# Side-chain changes in a minibinder for a bacterial VOC domain protein

The surface this binder covers combines a patch of largely nonpolar strands with a more polar loop beside them. It belongs to the target, a bacterial VOC domain-containing protein, which the 76-residue minibinder meets with its first and third helices.

Target sequence: MKLNHLDLQVPDVQATARFFVRYCGFTSHAKNHDSPAIAMLGGTDGFVLILQRRKRDSDVFPEDFHLGFLQDSEAPVLAFHERVKADGLEVSDVIRNNRGTLVYCRAPGGILVEVSCRPGAV

Starting binder sequence: SMDPETMREAAKIFQENFEELQDIGVKLEKKGKGKEYRKLMKEYVALMREIAKTKDFVKGFQVFLRYRKMLMKLLQ

Structure prediction before any mutation:
Amino acid sequence: MKLNHLDLQVPDVQATARFFVRYCGFTSHAKNHDSPAIAMLGGTDGFVLILQRRKRDSDVFPEDFHLGFLQDSEAPVLAFHERVKADGLEVSDVIRNNRGTLVYCRAPGGILVEVSCRPGAV
Amino acid sequence: SMDPETMREAAKIFQENFEELQDIGVKLEKKGKGKEYRKLMKEYVALMREIAKTKDFVKGFQVFLRYRKMLMKLLQ
């Protein structure tokens, strides 16, 4: 059984979509259409991320809700940290512990993103 | 169910997806691969017609990504 899509309701579809395209390697369709209501993003291996406008302002994500992007090595984790920090996003320091090397970044609209690699990844 | 604005915006996305495949098709016609392009687009249209019956946007977008990849590979 393969997880192949996710549909999230967010307060700002456009800003959230731009974050996943710019920093998380998603692709959108090629045209300039930029919808406040819905975005459809392609990930790796046919994964699809749907972003829809949040139905109620009170439908916030739990604080610890997050998406994880496990990398094969440390270099892309550190590169992600540099990019999001330079762009002024809310991002943790680089964390190194028994789970590996980890960075947490808050996407626009409150989604927490973890970019990490396992201990011993080069 | 989806509200009318979200459905209109989704329809615009699928129209733009179709136009993107047509733009690739123009390049494929110039390379003499028009028969391969037209075959794949006939399959795409048939799949999208079936998907439209259930309004399965995830499946529709997955089909788009698959056919875009196939057309881009022909362009190489």

Every structure and effect described here comes from computational prediction, with nothing measured. Each change is made to the working design, meaning the best binder so far.

## I to N at position 13

Binder I13, in helix 1, rests against target H29, H33, I38 and M40. Is asparagine worth having here?

Prediction: Probably not; binding is expected to fall. N13 hydrogen-bonds to target H33 but gives up the nonpolar packing, apparently a poor trade.

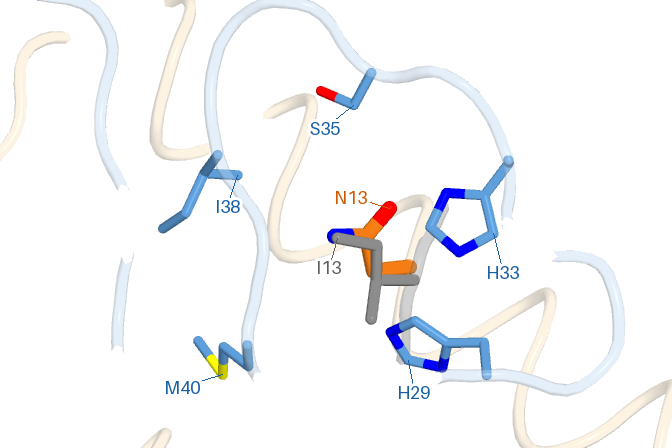
I to N at position 13, with the old side chain gray, the new one orange and target H29, H33, I38 and M40 blue. These views use one predicted model apiece and draw its polar contacts as dashes; the text counts only contacts that most of the models share.

## F to W at position 61

Binder F61, in helix 3, lies on target strand residues M40, L41 and V48. With tryptophan instead, which way would binding move?

Prediction: Downward, most likely. W61 keeps those partners and adds target H29, so lost contacts do not explain the result. The larger ring may fit awkwardly.

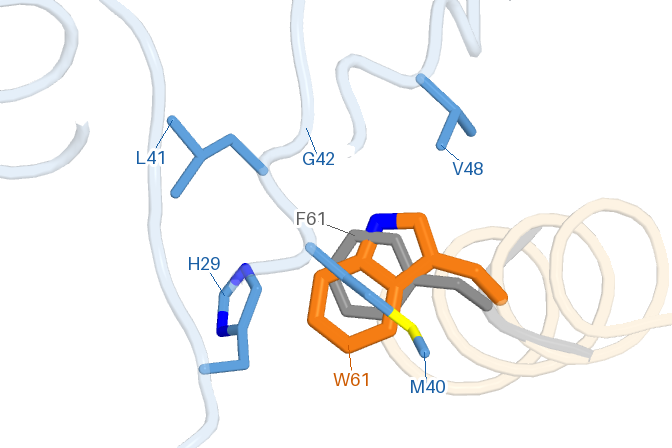
F to W at position 61, beside target H29, M40, L41 and V48.

## F to I at position 61

Could putting isoleucine where binder F61 meets target M40, L41 and V48 cost some grip?

Prediction: Yes, the modelled grip loosens. I61 reaches target H29 but lets go of L41. A branched side chain may cover these strands less well than a flat ring.

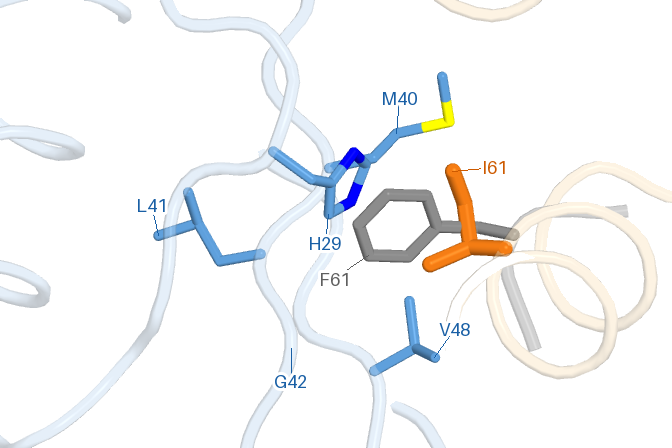
F to I at position 61, with target H29, M40, L41 and V48.

## F to V at position 57

Binder F57, in helix 3, touches target I38 and M40. Is valine here bad news for binding?

Prediction: No, the computed news is good, and this becomes the working design. V57 touches only target M40, but binder M2 now meets target I38, binder F61 reaches target H29, and binder E16 bonds to the backbone of target K31. Less bulk may let the helices settle better.

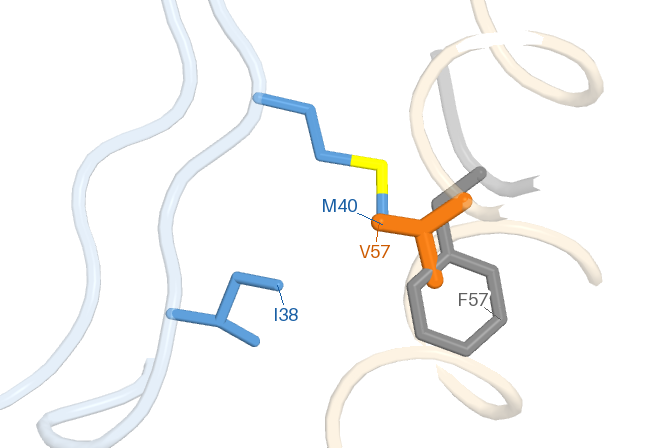
F to V at position 57, next to target I38 and M40.

## F to V at position 61 and F to L at position 64

Binder F61 now spans target H29, M40, L41, G42 and V48, while binder F64, a turn along, touches target H29. How does a design with valine and leucine in their places compare?

Prediction: Far behind in expected binding. V61 retains only target M40 and V48, and L64 has no lasting contact. Removing both rings probably leaves the patch poorly covered, though neither change can be blamed alone.

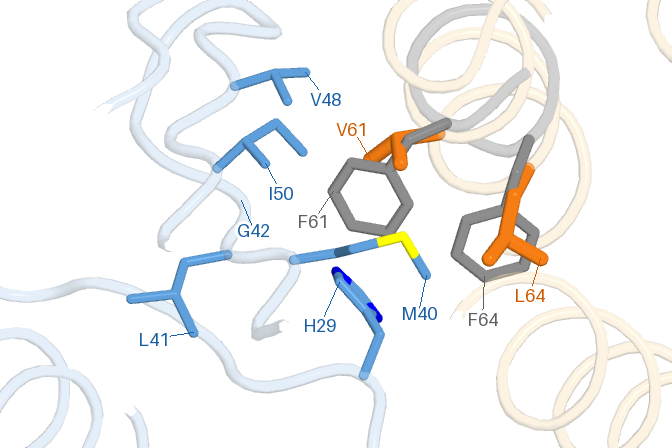
F to V at position 61 and F to L at position 64, near target H29, M40 and V48.

## F to H at position 61

Binder F61 bridges target H29 and the strands around M40. Is histidine a worthwhile replacement?

Prediction: Probably not; a loss of binding is predicted. H61 holds target M40 and V48 but loses H29, L41 and G42. Its smaller, more polar ring seems less suited to this greasy surface.

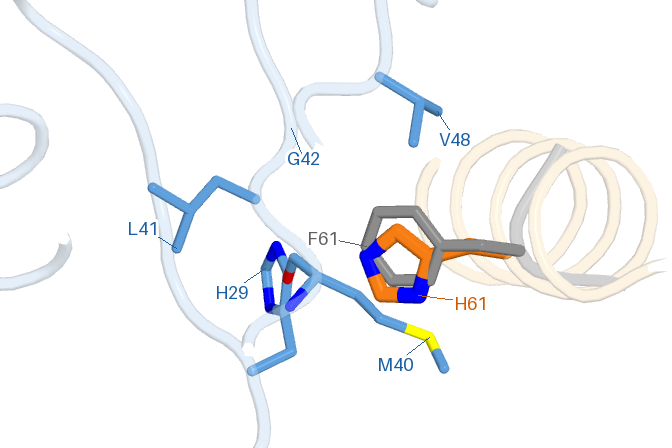
F to H at position 61, with target H29, M40, L41, G42 and V48.

## I to F at position 13 and Q to N at position 62

In the working design, I13 contacts target A30, I38 and M40, and binder Q62, in helix 3, hydrogen-bonds to target N4. Where would these changes take binding?

Prediction: Most likely down. F13 adds target H33, S35 and A39, while the shorter N62 loses its bond and only grazes target G46 and V48. Binder F61 also leaves target H29. Crowding by the new ring or the missing bond could be responsible.

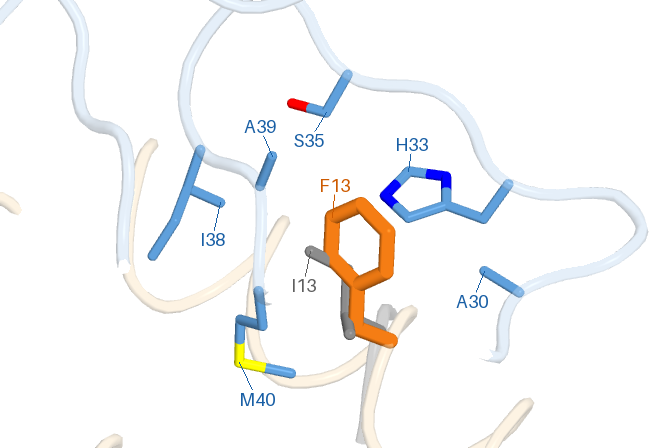
I to F at position 13, among target A30, H33, I38 and M40.

## V to A at position 58

Binder V58, in helix 3, leans on target H5. Could trimming it to alanine loosen the hold?

Prediction: No, the modelled hold stays about the same. A58 still reaches target H5, suggesting that a small side chain suffices. The working design keeps valine.

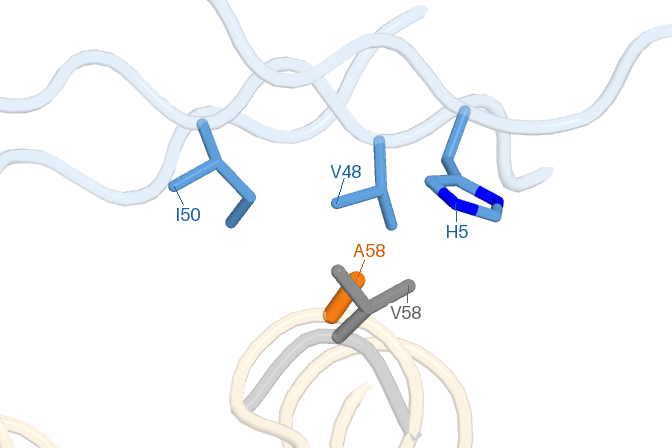
V to A at position 58, near target H5, V48 and I50.

## F to R at position 61

Would it be bad for binding if arginine replaced binder F61 against target H29, M40, L41, G42 and V48?

Prediction: Yes, very bad, with a large drop expected. R61 hydrogen-bonds to the backbone of target S28 and M40 but loses L41 and G42. Those bonds probably cannot repay the cost of placing a charge on a nonpolar patch.

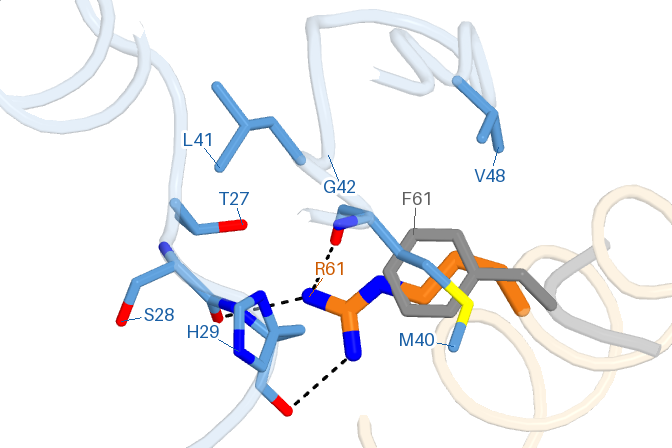
F to R at position 61, beside target S28, H29, M40 and V48.

## F to L at position 61

Leucine is nonpolar, like the binder F61 ring that covers the strands around target M40. How does it stack up?

Prediction: Behind the working design in computed binding. L61 keeps just target M40 and V48. Shape and reach appear to matter here as well as hydrophobicity.

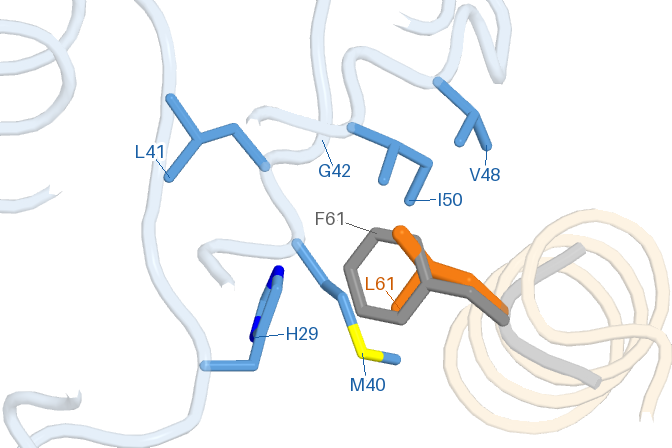
F to L at position 61, with target H29, M40, L41 and V48.

## K to L at position 12 and E to D at position 16

In helix 1, binder K12 touches target H33. Binder E16 lies against target A30, N32 and H33 and bonds to the loop's backbone from K31 to H33. Is this pair of changes worth making?

Prediction: Probably, yes. A gain in binding is predicted, and both enter the working design. L12 stays on target H33, and D16 keeps the backbone bonds to target N32 and H33. Binder N17 and E19 gain hydrogen bonds to the target's H29 backbone and N32, respectively. The shorter acid may draw the loop closer, but its contribution cannot be separated from leucine's.

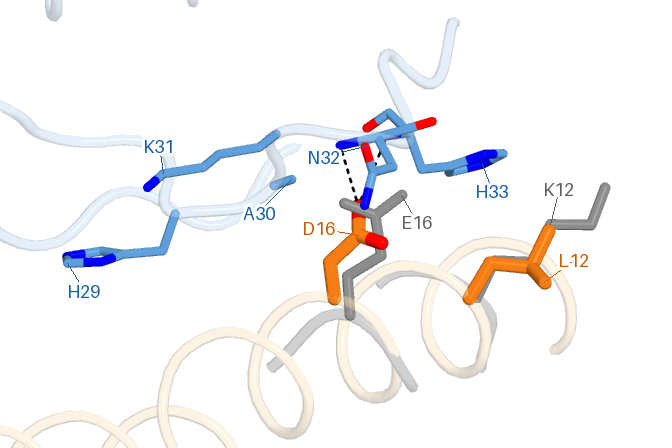
K to L at position 12 and E to D at position 16, along target H29 to H33.

## F to Y at position 14 and R to M at position 68

Binder F14, in helix 1, meets target M40, and binder R68, in helix 3, meets target H29. If both changed, which way would binding go?

Prediction: Downward, in all likelihood. Y14 and M68 keep the same partners, so the contacts offer no clear explanation.

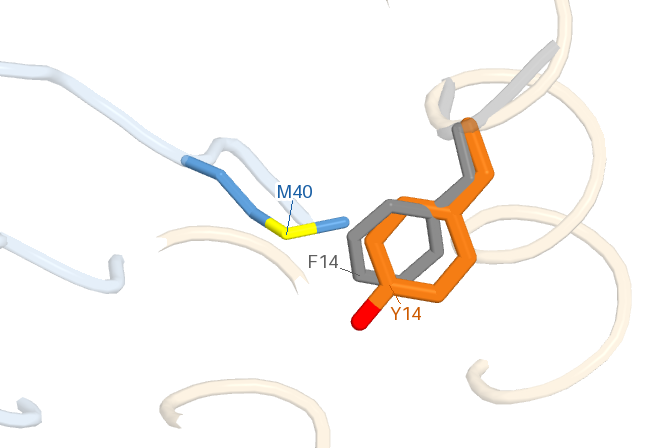
F to Y at position 14, next to target M40.

## K to A at position 73

Binder K73, late in helix 3, makes no consistent contact with the target. Could alanine there cost any grip?

Prediction: No, the expected grip is much as before. A73 is also clear of the target, which probably explains why. The change is not carried forward.

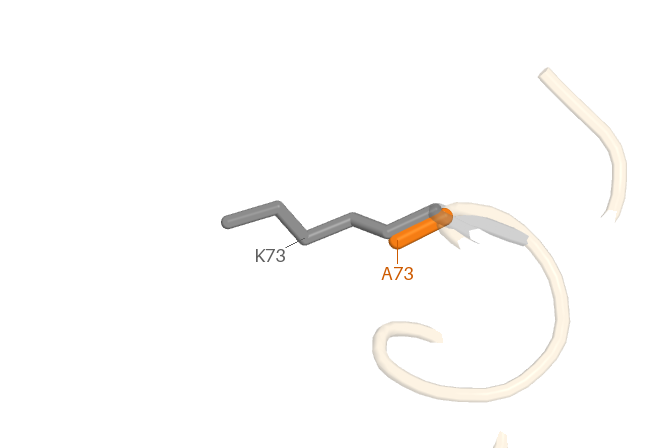
K to A at position 73, with no target residue near enough to draw.

## D to E at position 16 and E to K at position 20

Binder D16 bonds to the backbone of target N32 and H33, and binder E20, a turn further along helix 1, bonds to target H29. Are these changes bad news?

Prediction: Yes, modelled binding weakens. E16 still bonds to the loop, but K20 only brushes target H29 and N32, and binder N17 and E19 lose their hydrogen bonds. The reversed charge, the longer acid or both may unsettle this network.

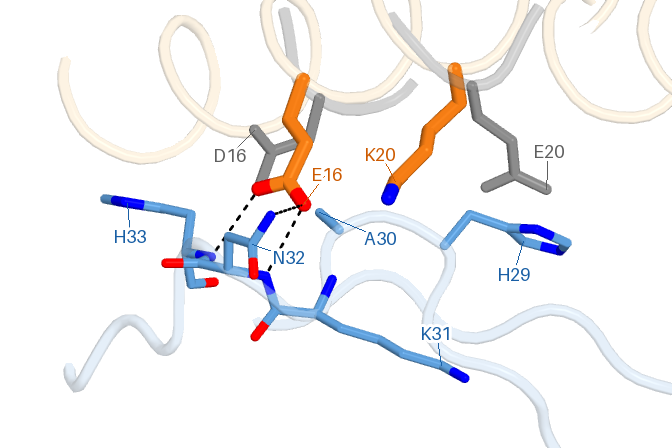
D to E at position 16 and E to K at position 20, along target H29 to H33.

## E to D at position 9 and A to P at position 10

In helix 1, binder E9 hydrogen-bonds to target H33 and S35, while binder A10 skims target I38 and M40. How does a design with aspartate and proline here compare?

Prediction: Far behind on predicted binding. The binder cannot be placed reliably, so its new contacts are unknown. Proline may disrupt the helix, and aspartate may fall short of the loop.

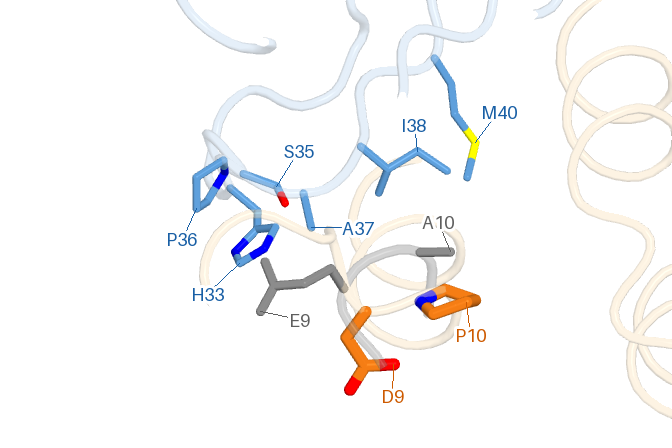
E to D at position 9 and A to P at position 10, laid onto the earlier design's pose near target H33, S35, I38 and M40.

## Q to M at position 62 and R to H at position 68

Binder Q62 bonds to target N4, and binder R68 rests on target H29. Are methionine and histidine worth it?

Prediction: Not for binding; little difference is expected, and neither is kept. M62 lies against target N4, H5 and V48, perhaps offsetting the lost bond, while H68 stays on target H29.

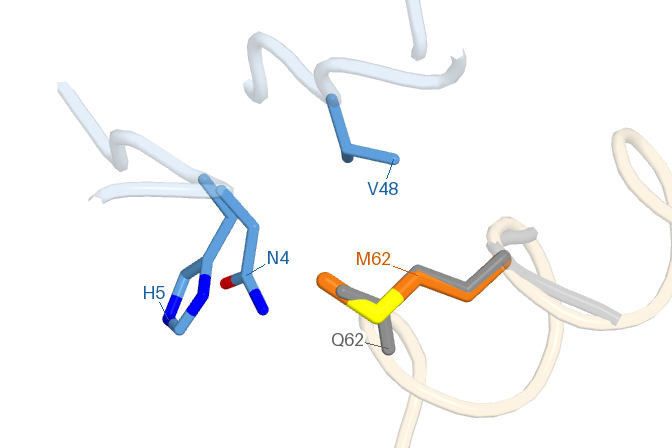
Q to M at position 62, with target N4, H5 and V48.

## D to M at position 16 and E to S at position 20

Binder D16 and E20 hydrogen-bond to the target loop at H29, N32 and H33. With both acids replaced, where would binding head?

Prediction: Most likely lower. M16 touches target A30, N32 and H33 without bonding, S20 makes no stable contact, and the bonds from binder N17 and E19 disappear. Packing seems a poor substitute for polar partners along this loop.

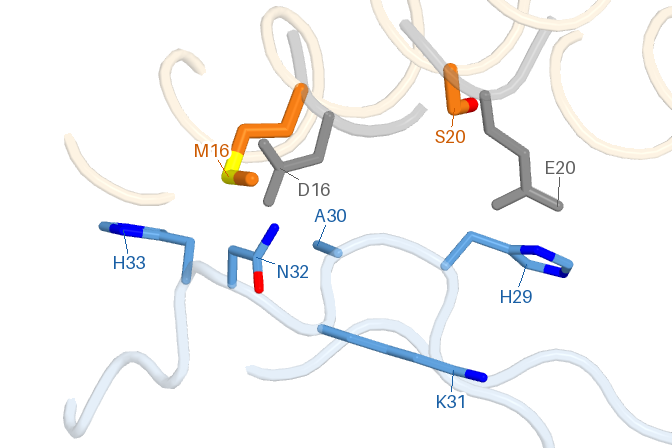
D to M at position 16 and E to S at position 20, beside target H29 to H33.

## L to E at position 12 and F to Y at position 64

Binder L12 sits against target H33, and binder F64 against target H29. How does the more polar pair stack up?

Prediction: Behind the working design in computed binding. E12 and Y64 keep those partners, but binder E19 and E20 lose their bonds to target N32 and H29. Either the extra charge on an acidic helix face or the added hydroxyl might disturb them.

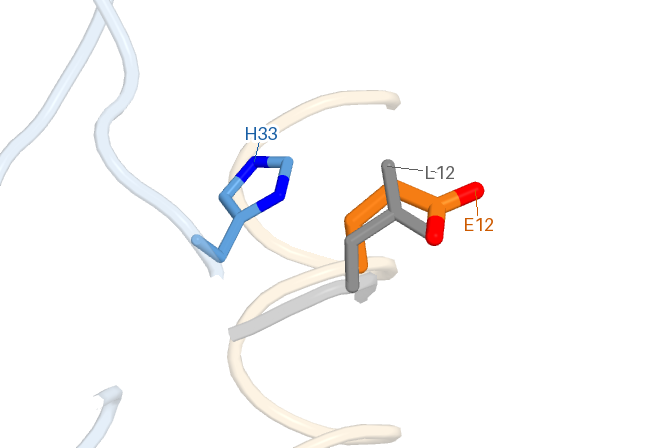
L to E at position 12, next to target H33.

## Which design comes out best?

The best design carries F to V at position 57, K to L at position 12 and E to D at position 16. Its predicted binding is far better than the starting design's, and its interface is modelled with confidence.

Final binder sequence: SMDPETMREAALIFQDNFEELQDIGVKLEKKGKGKEYRKLMKEYVALMREIAKTKDVVKGFQVFLRYRKMLMKLLQ

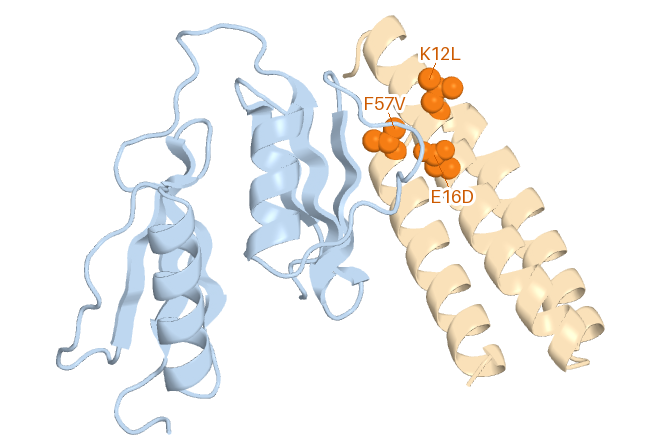
The whole final complex, with the target pale blue, the binder pale orange and side chains that differ from the start as orange spheres.

## What does this target want from a binder?

On the strands around target I38, M40 and V48, the predictions favor nonpolar side chains of well-matched size. Phenylalanine at binder position 61 beats every replacement tried, while valine beats phenylalanine at 57. Isoleucine is preferred to asparagine at 13, and positions 58 and 73 tolerate alanine.

Along the target loop from H29 to S35, the predictions favor hydrogen bonds from binder E9, D16, N17, E19 and E20, flanked by packing from binder L12 and F64. That evidence comes from contacts and paired changes, so it supports the group more firmly than any member.

They weigh most heavily against arginine at binder position 61, removing the rings at 61 and 64 together, and pairing aspartate at 9 with proline at 10. Extra contacts alone do not ensure better predicted binding, so each side chain is best judged by how it fits and what happens to its neighbors.